User: What surface does this antibody Fv cover on the bacterial small ribosomal subunit protein bS16?

Target: MSVKLRLTRMGNKKRSFFRIVATNTASRRDGRPLEFLGYYNPQVSPADIKIDTDKVQKWMDLGAEMSDTVRSLMKQYAKKADA

Starting Fv: VH: EVQLQQSGPELVKPGASVKMSCKASGYTFTYFDMHWVKQKPGQGLEWIGFIDPYDGSTKYNEKFKGKATLTSDKSSSTAYMELSSLTSKDSAVYYCARANLFSGSLDYWGQGTTLTVSS VL: DVLMTQTPLSLPVSLGDQASISCRSSQSLLQSNPFRGVEWYLQKPGQSPKLLIYKVSTRYSGVPDRFSGSGSGTDFTLKISRVEAEDLGVYYCFQNVKTPPTFGGGTKLEIK

Predicted complex (target, then binder):
């Protein structure tokens, strides 16, 4: 089973916010996720990001891939307190 | 499962160079920094540096600049360390260790490569 | 470089005892990144080091709750509430707050 960490849009195009999820890469994009990992709300300033880092690291230890957007978000989150 | 498999023991003469390897499996190699650590008996653990396999960038402990060279090969998921101008002071066990994505903690370690520089 | 000084160098115990290991840094390790902090590693005989504690007090996955870390600034402590045979080996503290990252000199936990 290949697992991918990706964003799932919640809300609509004008007021998007996202859940961060682990999904089976063989599943359709709108299939049920394997696990919810956090959220990303770009509608506020600064953006509201919350990540369950233990769950993310667990999936990464199992060989999960990340979408480009999730990879960027993880790096941003890891540096958050330095800013 | 995450595994780091290091190359076997090396016995080398002073003045030579050696290149040891660390093959990663069970995770996506390019997402995590790979660190290297030296252990001499009685002197404990000493951080050498890391490589980011995503873009090949490196950072070294100043004490190992000119001594250690870190490289990696994405296609084989293998990190390498080359040690040059070897002396008896370089005899040690060398570990590779993966850094956690968020904390940078060394959460998985290879089994170690023993280097003996014969006089 | 930040010097990490561990005491004691050797800690003989009986099984079931509480053990306490101190680590003192030569510079303050206070910083704002919540993901960073003093870490503790255990190296059992013939094995590579294994992560026990990171971020000063967070147990790594699978580490028993008899291990606890505490401290701030320059003073850090690892406690083992009831030592078991599997806990024997050399404990290292480690800082990844200031460059270069540095290890303590080690504390050997051994049977009396």
């Amino acid at each position: 089973m290949s697992v991918k960490l990706r964003l799932t849009r919640m809300g609509n195009k004008k007021r998007s916010f996202f859940r961060i999820v682990a999904t089976n890469t063989a599943s359709r994009r709108d299939g049920r996720p394997l696990e919810f990992l956090g959220y990303y709300n770009p509608q506020v300033s600064p953006a509201d990001i919350k990540i369950d880092t233990d769950k993310v690291q667990k999936w990464m230890d199992l060989g999960a891939e990340m979408s480009d957007t999730v990879r960027s978000l993880m790096k941003q989150y890891a540096k958050k307190a330095d800013a | 499962e995450v595994q780091l498999q290091q190359s076997g023991p090396e016995l080398v003469k002073p003045g030579a160079s050696v290149k040891m390897s660390c093959k990663a499996s069970g995770y996506t190699f390019t997402y995590f920094d790979m660190h290297w650590v030296k252990q001499k008996p009685g002197q404990g653990l000493e951080w050498i540096g890391f490589i980011d396999p995503y873009d090949g960038s490196t950072k070294y402990n100043e004490k190992f600049k000119g001594k250690a060279t870190l490289t990696s090969d994405k296609s084989s998921s293998t990190a390498y360390m080359e040690l040059s101008s070897l002396t008896s002071k370089d005899s040690a066990v060398y570990y590779c260790a993966r850094a956690n994505l968020f904390s940078g903690s060394l959460d998985y370690w290879g089994q170690g490569t023993t280097l003996t520089v014969s006089s | 470089d930040v010097l990490m000084t561990q005491t004691p160098l050797s800690l003989p115990v009986s099984l079931g005892d509480q053990a306490s290991i101190s680590c003192r840094s030569s510079q303050s390790l206070l910083q704002s990144n919540p993901f960073r902090g003093v870490e503790w590693y255990l190296q059992k005989p013939g094995q590579s080091p294994k992560l026990l504690i990171y971020k000063v007090s967070t147990r790594y996955s699978g580490v028993p709750d008899r291990f606890s870390g505490s401290g701030s600034g320059t003073d850090f402590t690892l406690k083992i509430s009831r030592v078991e045979a599997e806990d024997l080996g050399v404990y290292y503290c480690f800082q990844n707050v200031k460059t270069p990252p540095t290890f303590g000199g080690g504390t050997k936990l051994e049977i009396k």

Expert: It covers the C-terminal helices and adjoining loops, where nonpolar M60, M74 and Y77 lie among charged residues such as D61, E65 and R71. Binder residues carry VH or VL, target residues have no prefix, and numbering is sequential along each chain. All structures and outcomes here come from computer prediction, not measurement.

User: Would VH Y31→L with VH D107→E disrupt binding?

Expert: Yes, predicted binding is weaker. Leucine keeps the tyrosine's packing against M60, E65, M66 and R71 but loses its hydrogen bonds to E65 and the M66 backbone. Glutamate still puts a negative charge near D61. Salt bridges form from VH D33 to K75 and VH D52 to R71, apparently without compensating.

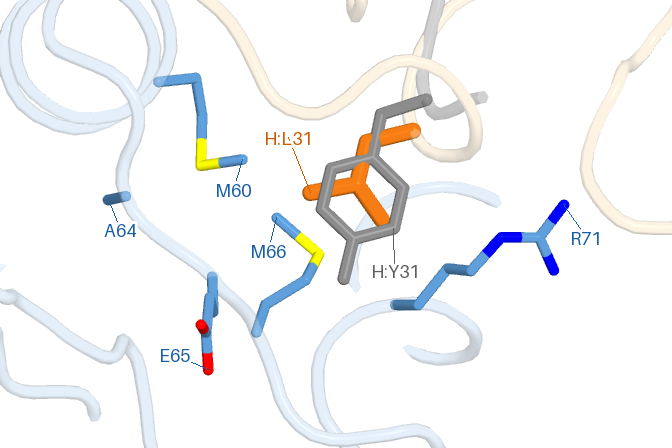
VH Y31→L beside M60, E65, M66 and R71, with the old side chain gray, the new one orange and target residues blue. Here and below, any dashes link polar atoms that lie close in one sampled model; some don't hold up in repeat predictions, and the text doesn't count them.

User: Is predicted binding better after VH Y31→R, VL S32→Y and VL F35→D, or not?

Expert: Not. It's predicted to be far worse, with no reliable placement on the target. Arginine may clash electrostatically with R71, and aspartate puts a charge where VL F35 rests on T53, Y77 and A78. VL S32's hydrogen bond to the A81 backbone is also at stake.

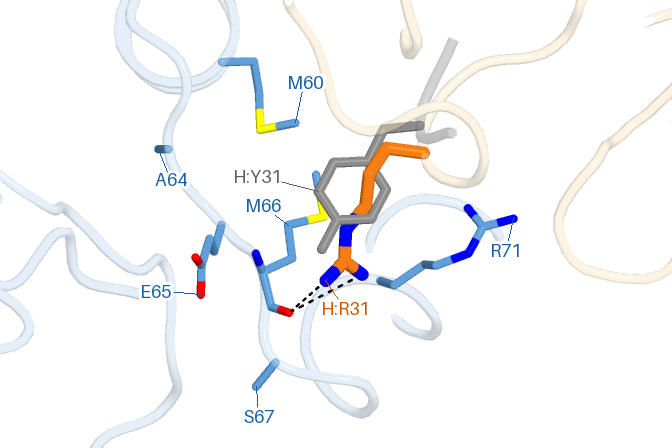
VH Y31→R with M60, E65, M66 and R71.

User: Would you expect VH Y31→K plus VH D52→R to help engagement?

Expert: No, they should hinder it severely, and no dependable pose emerges. In the baseline, VH Y31 touches R71 and VH D52 grazes K75, so both new positive charges plausibly meet repulsion.

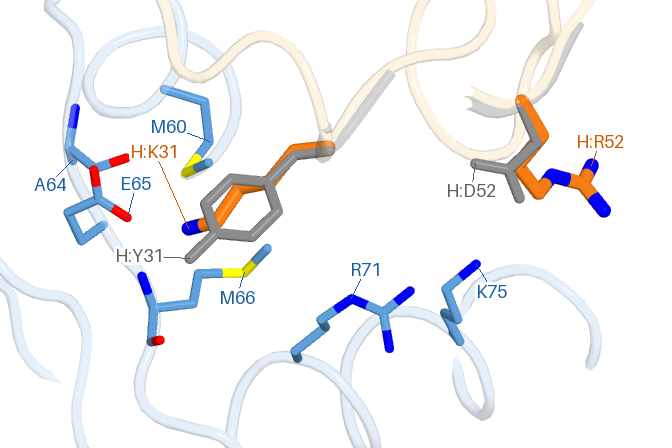
VH Y31→K and VH D52→R overlaid on the baseline pose, near E65, R71 and K75.

User: Would a variant with VH R98→I, VH F102→L and VL F35→W be predicted to bind weaker than the baseline, or stronger?

Expert: Much weaker in the prediction, and its position is unresolved. Isoleucine cannot replace VH R98's salt bridge with D61. The other changes resize two rings that share T53, Y77 and A78, possibly spoiling their fit. No single change can be blamed.

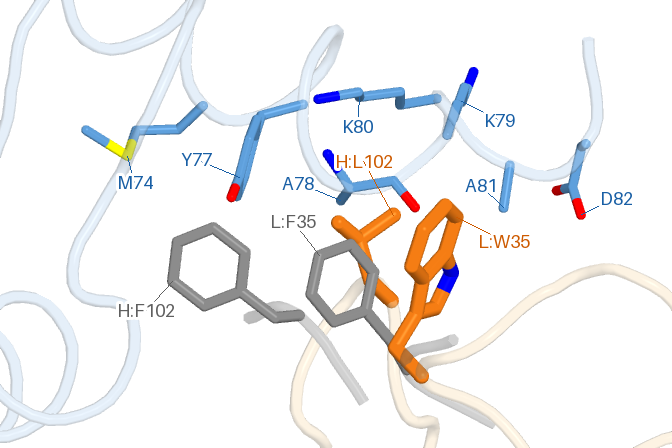
VH F102→L and VL F35→W overlaid on the baseline pose, near M74, Y77 and A78.

User: Would VH L101→N alone disrupt binding?

Expert: Yes, predicted binding falls sharply, leaving no credible pose. The leucine packs against M74 while its backbone hydrogen-bonds to Q57. Asparagine has the same backbone and a similar size, so its polarity is the likely problem.

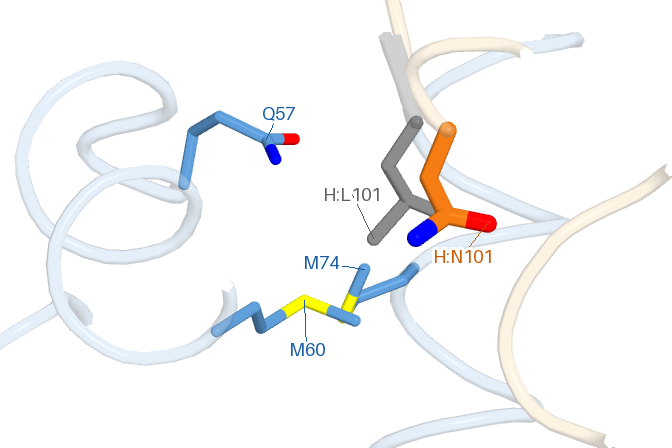
VH L101→N with Q57, M60 and M74.

User: Is modelled binding better after VH N100→F and VH L101→F, or not?

Expert: Not. The prediction is worse. VH F100 still touches Q57, and VH F101 reaches M66, R71 and K75 as well as M74, but both positions lose their hydrogen bonds to Q57. Extra bulk may pull the loop out of place.

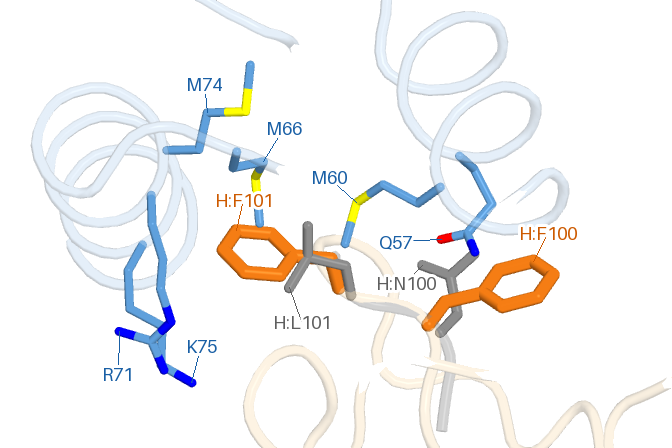
VH N100→F and VH L101→F among Q57, M66, R71, M74 and K75.

User: Would you expect VH N100→S, VH L101→I and VL N96→T to help?

Expert: No, predicted engagement is about the same. The Q57 hydrogen bonds go here too, but isoleucine finds nonpolar contact on M60 instead of M74, and VH F102 gains I51. Those bonds therefore look dispensable in this setting. VL position 96 has no stable target contact either way.

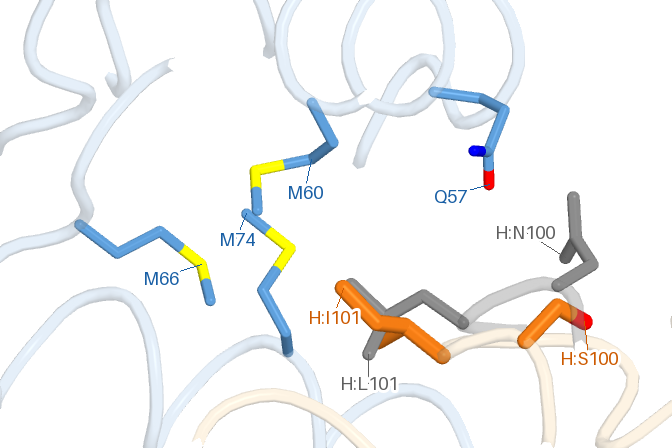
VH N100→S and VH L101→I with Q57, M60 and M74.

User: Would the variant with VH F32→L and VH N100→Q be expected to bind weaker, or stronger?

Expert: Stronger, the prediction says, so this becomes the baseline. Yet leucine gives up the ring's packing on Q57 and M60, and glutamine only brushes Q57. The VH T30 backbone gains a hydrogen bond to R71, and the VH D33–K75 and VH D52–R71 bridges appear. Those bridges also occur in losing variants, so the contacts don't fully explain the gain.

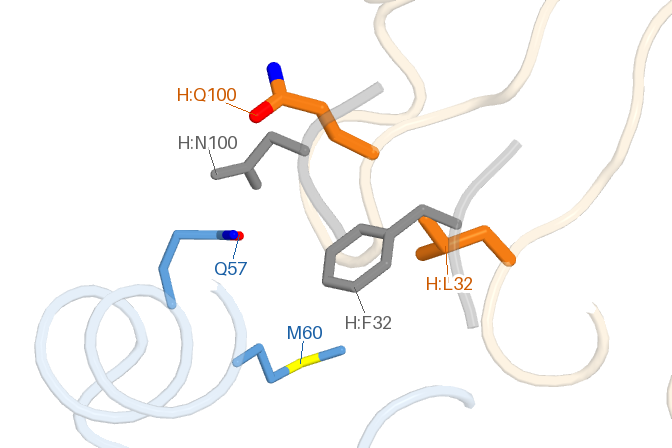
VH F32→L and VH N100→Q beside Q57 and M60.

User: Would VH D107→T disrupt binding?

Expert: No, it enhances predicted binding and is carried forward. Neither residue contacts the target steadily, but the aspartate sits near D61 in the starting design, so removing its charge may ease repulsion. Nearby, VH V2 gains packing on D61 and VH L32 on M60.

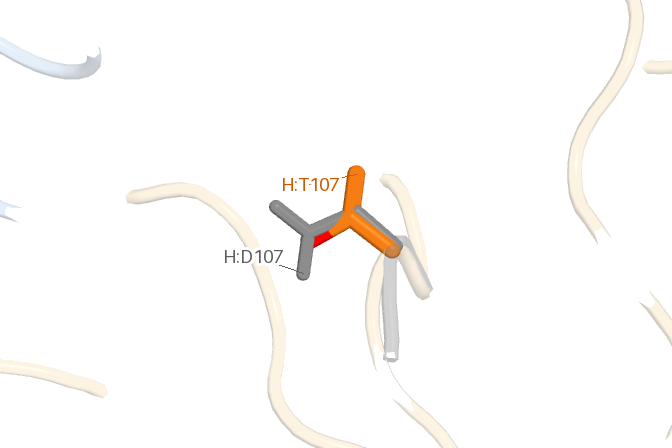
VH D107→T with the previous binder overlaid on the new pose, and no target residue close enough to draw.

User: Is predicted binding better after VH Y31→R, VH D52→Y and VH L101→Y, or not?

Expert: Not. It's computed to be far worse, without a trustworthy pose. The changes remove VH Y31's ring and VH D52's salt bridge with K75, and put a bigger, more polar group where leucine packs on M60 and M74. Any of these could matter.

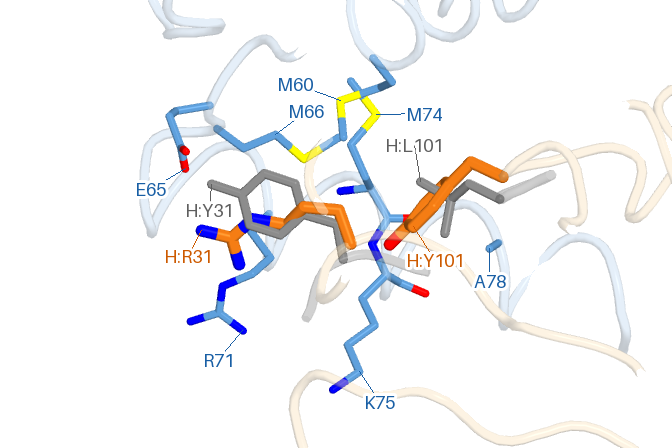
VH Y31→R and VH L101→Y near M60, E65, R71 and M74.

User: Would you expect VH Y31→F, VH R98→L and VL F35→A to help?

Expert: No, they should hinder engagement greatly. The pose shifts, and VH F31, lacking the hydroxyl, loses its hydrogen bonds and slides from E65 toward M74 and K75. The D61 salt bridge disappears, and alanine merely skims T53 where VL F35 covers T53, Y77 and A81.

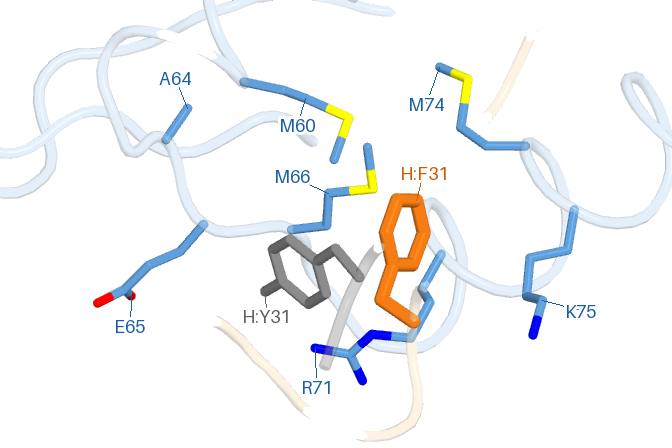
VH Y31→F with E65, M66, M74 and K75.

User: Would the variant with VH Y108→N and VL R36→N be predicted to bind weaker, or stronger?

Expert: Much weaker, as modelled. VL R36's salt bridge with D82 goes, as does VH Y108's light touch on D61, and neither asparagine makes a lasting contact. VH R98 also loses its bridge to D61, which suggests the tyrosine helps position it.

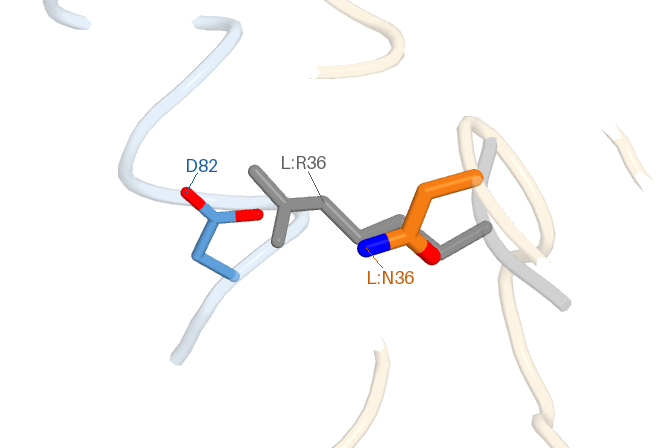
VL R36→N beside D82.

User: Would VH T30→I, VH Q100→H and VL P101→Y disrupt binding?

Expert: No, predicted binding improves, and all three join the baseline. Histidine packs on Q57 as glutamine does, VH position 30 loses its faint touch on R71, and VL position 101 stays without steady contact. The gain may be indirect, since VH T28 now hydrogen-bonds to the G63 and A64 backbones and VH Y54 to D68.

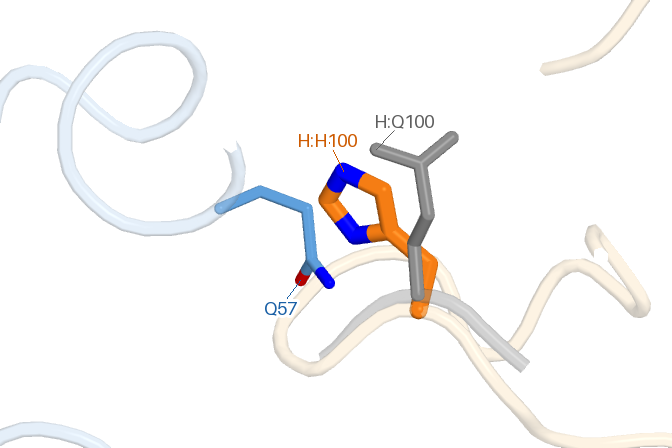
VH Q100→H beside Q57.

User: Is computed binding better after VL S32→M and VL Y54→T, or not?

Expert: Not better; essentially unchanged in the prediction, so the baseline stays. Methionine keeps the packing on A81 without serine's hydrogen bond, and threonine drops a marginal contact with D54. Both peripheral positions seem tolerant.

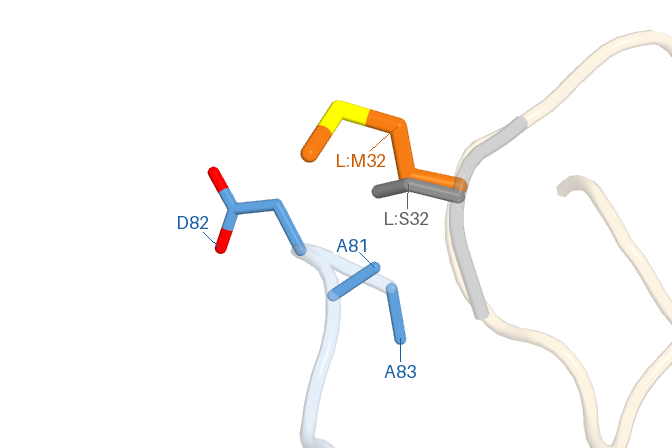
VL S32→M with A81, D82 and A83.

User: Would you expect VH R98→Y and VH F102→H to help?

Expert: No, they should hinder engagement badly, and no convincing pose remains. Tyrosine cannot form a salt bridge with D61, and histidine brings polarity where phenylalanine nestles among I51, T53, V56, M74, Y77 and A78. Their separate costs are unknown.

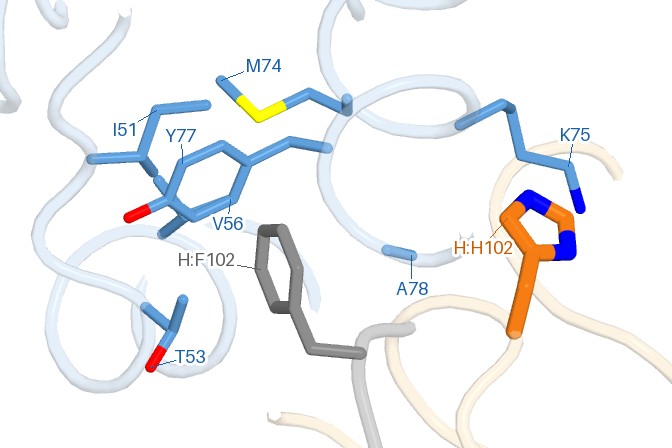
VH F102→H overlaid on the baseline pose, among I51, V56, M74 and Y77.

User: Which design comes out best overall?

Expert: The one carrying VH T30→I, VH F32→L, VH N100→H, VH D107→T and VL P101→Y. Its modelled interface is confident, and its predicted binding is far better than the start's.

Final Fv: VH: EVQLQQSGPELVKPGASVKMSCKASGYTFIYLDMHWVKQKPGQGLEWIGFIDPYDGSTKYNEKFKGKATLTSDKSSSTAYMELSSLTSKDSAVYYCARAHLFSGSLTYWGQGTTLTVSS VL: DVLMTQTPLSLPVSLGDQASISCRSSQSLLQSNPFRGVEWYLQKPGQSPKLLIYKVSTRYSGVPDRFSGSGSGTDFTLKISRVEAEDLGVYYCFQNVKTPYTFGGGTKLEIK

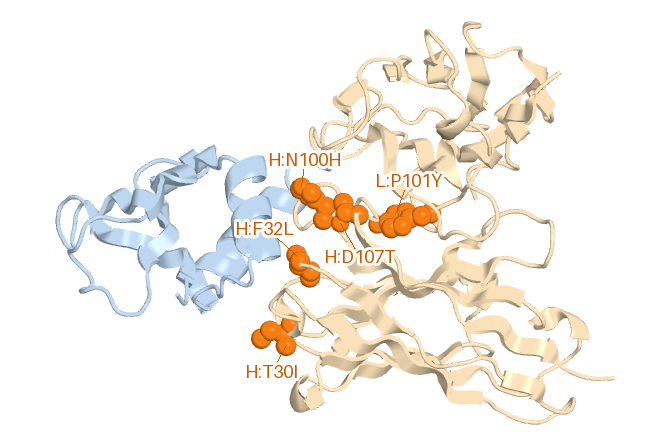
The whole complex, with the target pale blue, the binder pale orange and side chains that differ from the start as orange spheres.

User: So what does this target want from a binder?

Expert: The predictions favor a nonpolar core: leucine or isoleucine at VH 101 against M74 or M60, and phenylalanines at VH 102 and VL 35 over the patch around Y77. Around it, they favor tyrosine at VH 31 against M66, arginine at VH 98 for D61, and aspartates at VH 33 and VH 52 for K75 and R71. Much of this rests on combined changes. The gains come at the rim, with neutral threonine at VH 107 the only one isolated.

They disfavor polar or bulky residues at VH 101, positive charge facing R71 and K75, and negative charge near D61. Every variant that loses the D61 salt bridge also has far weaker predicted binding.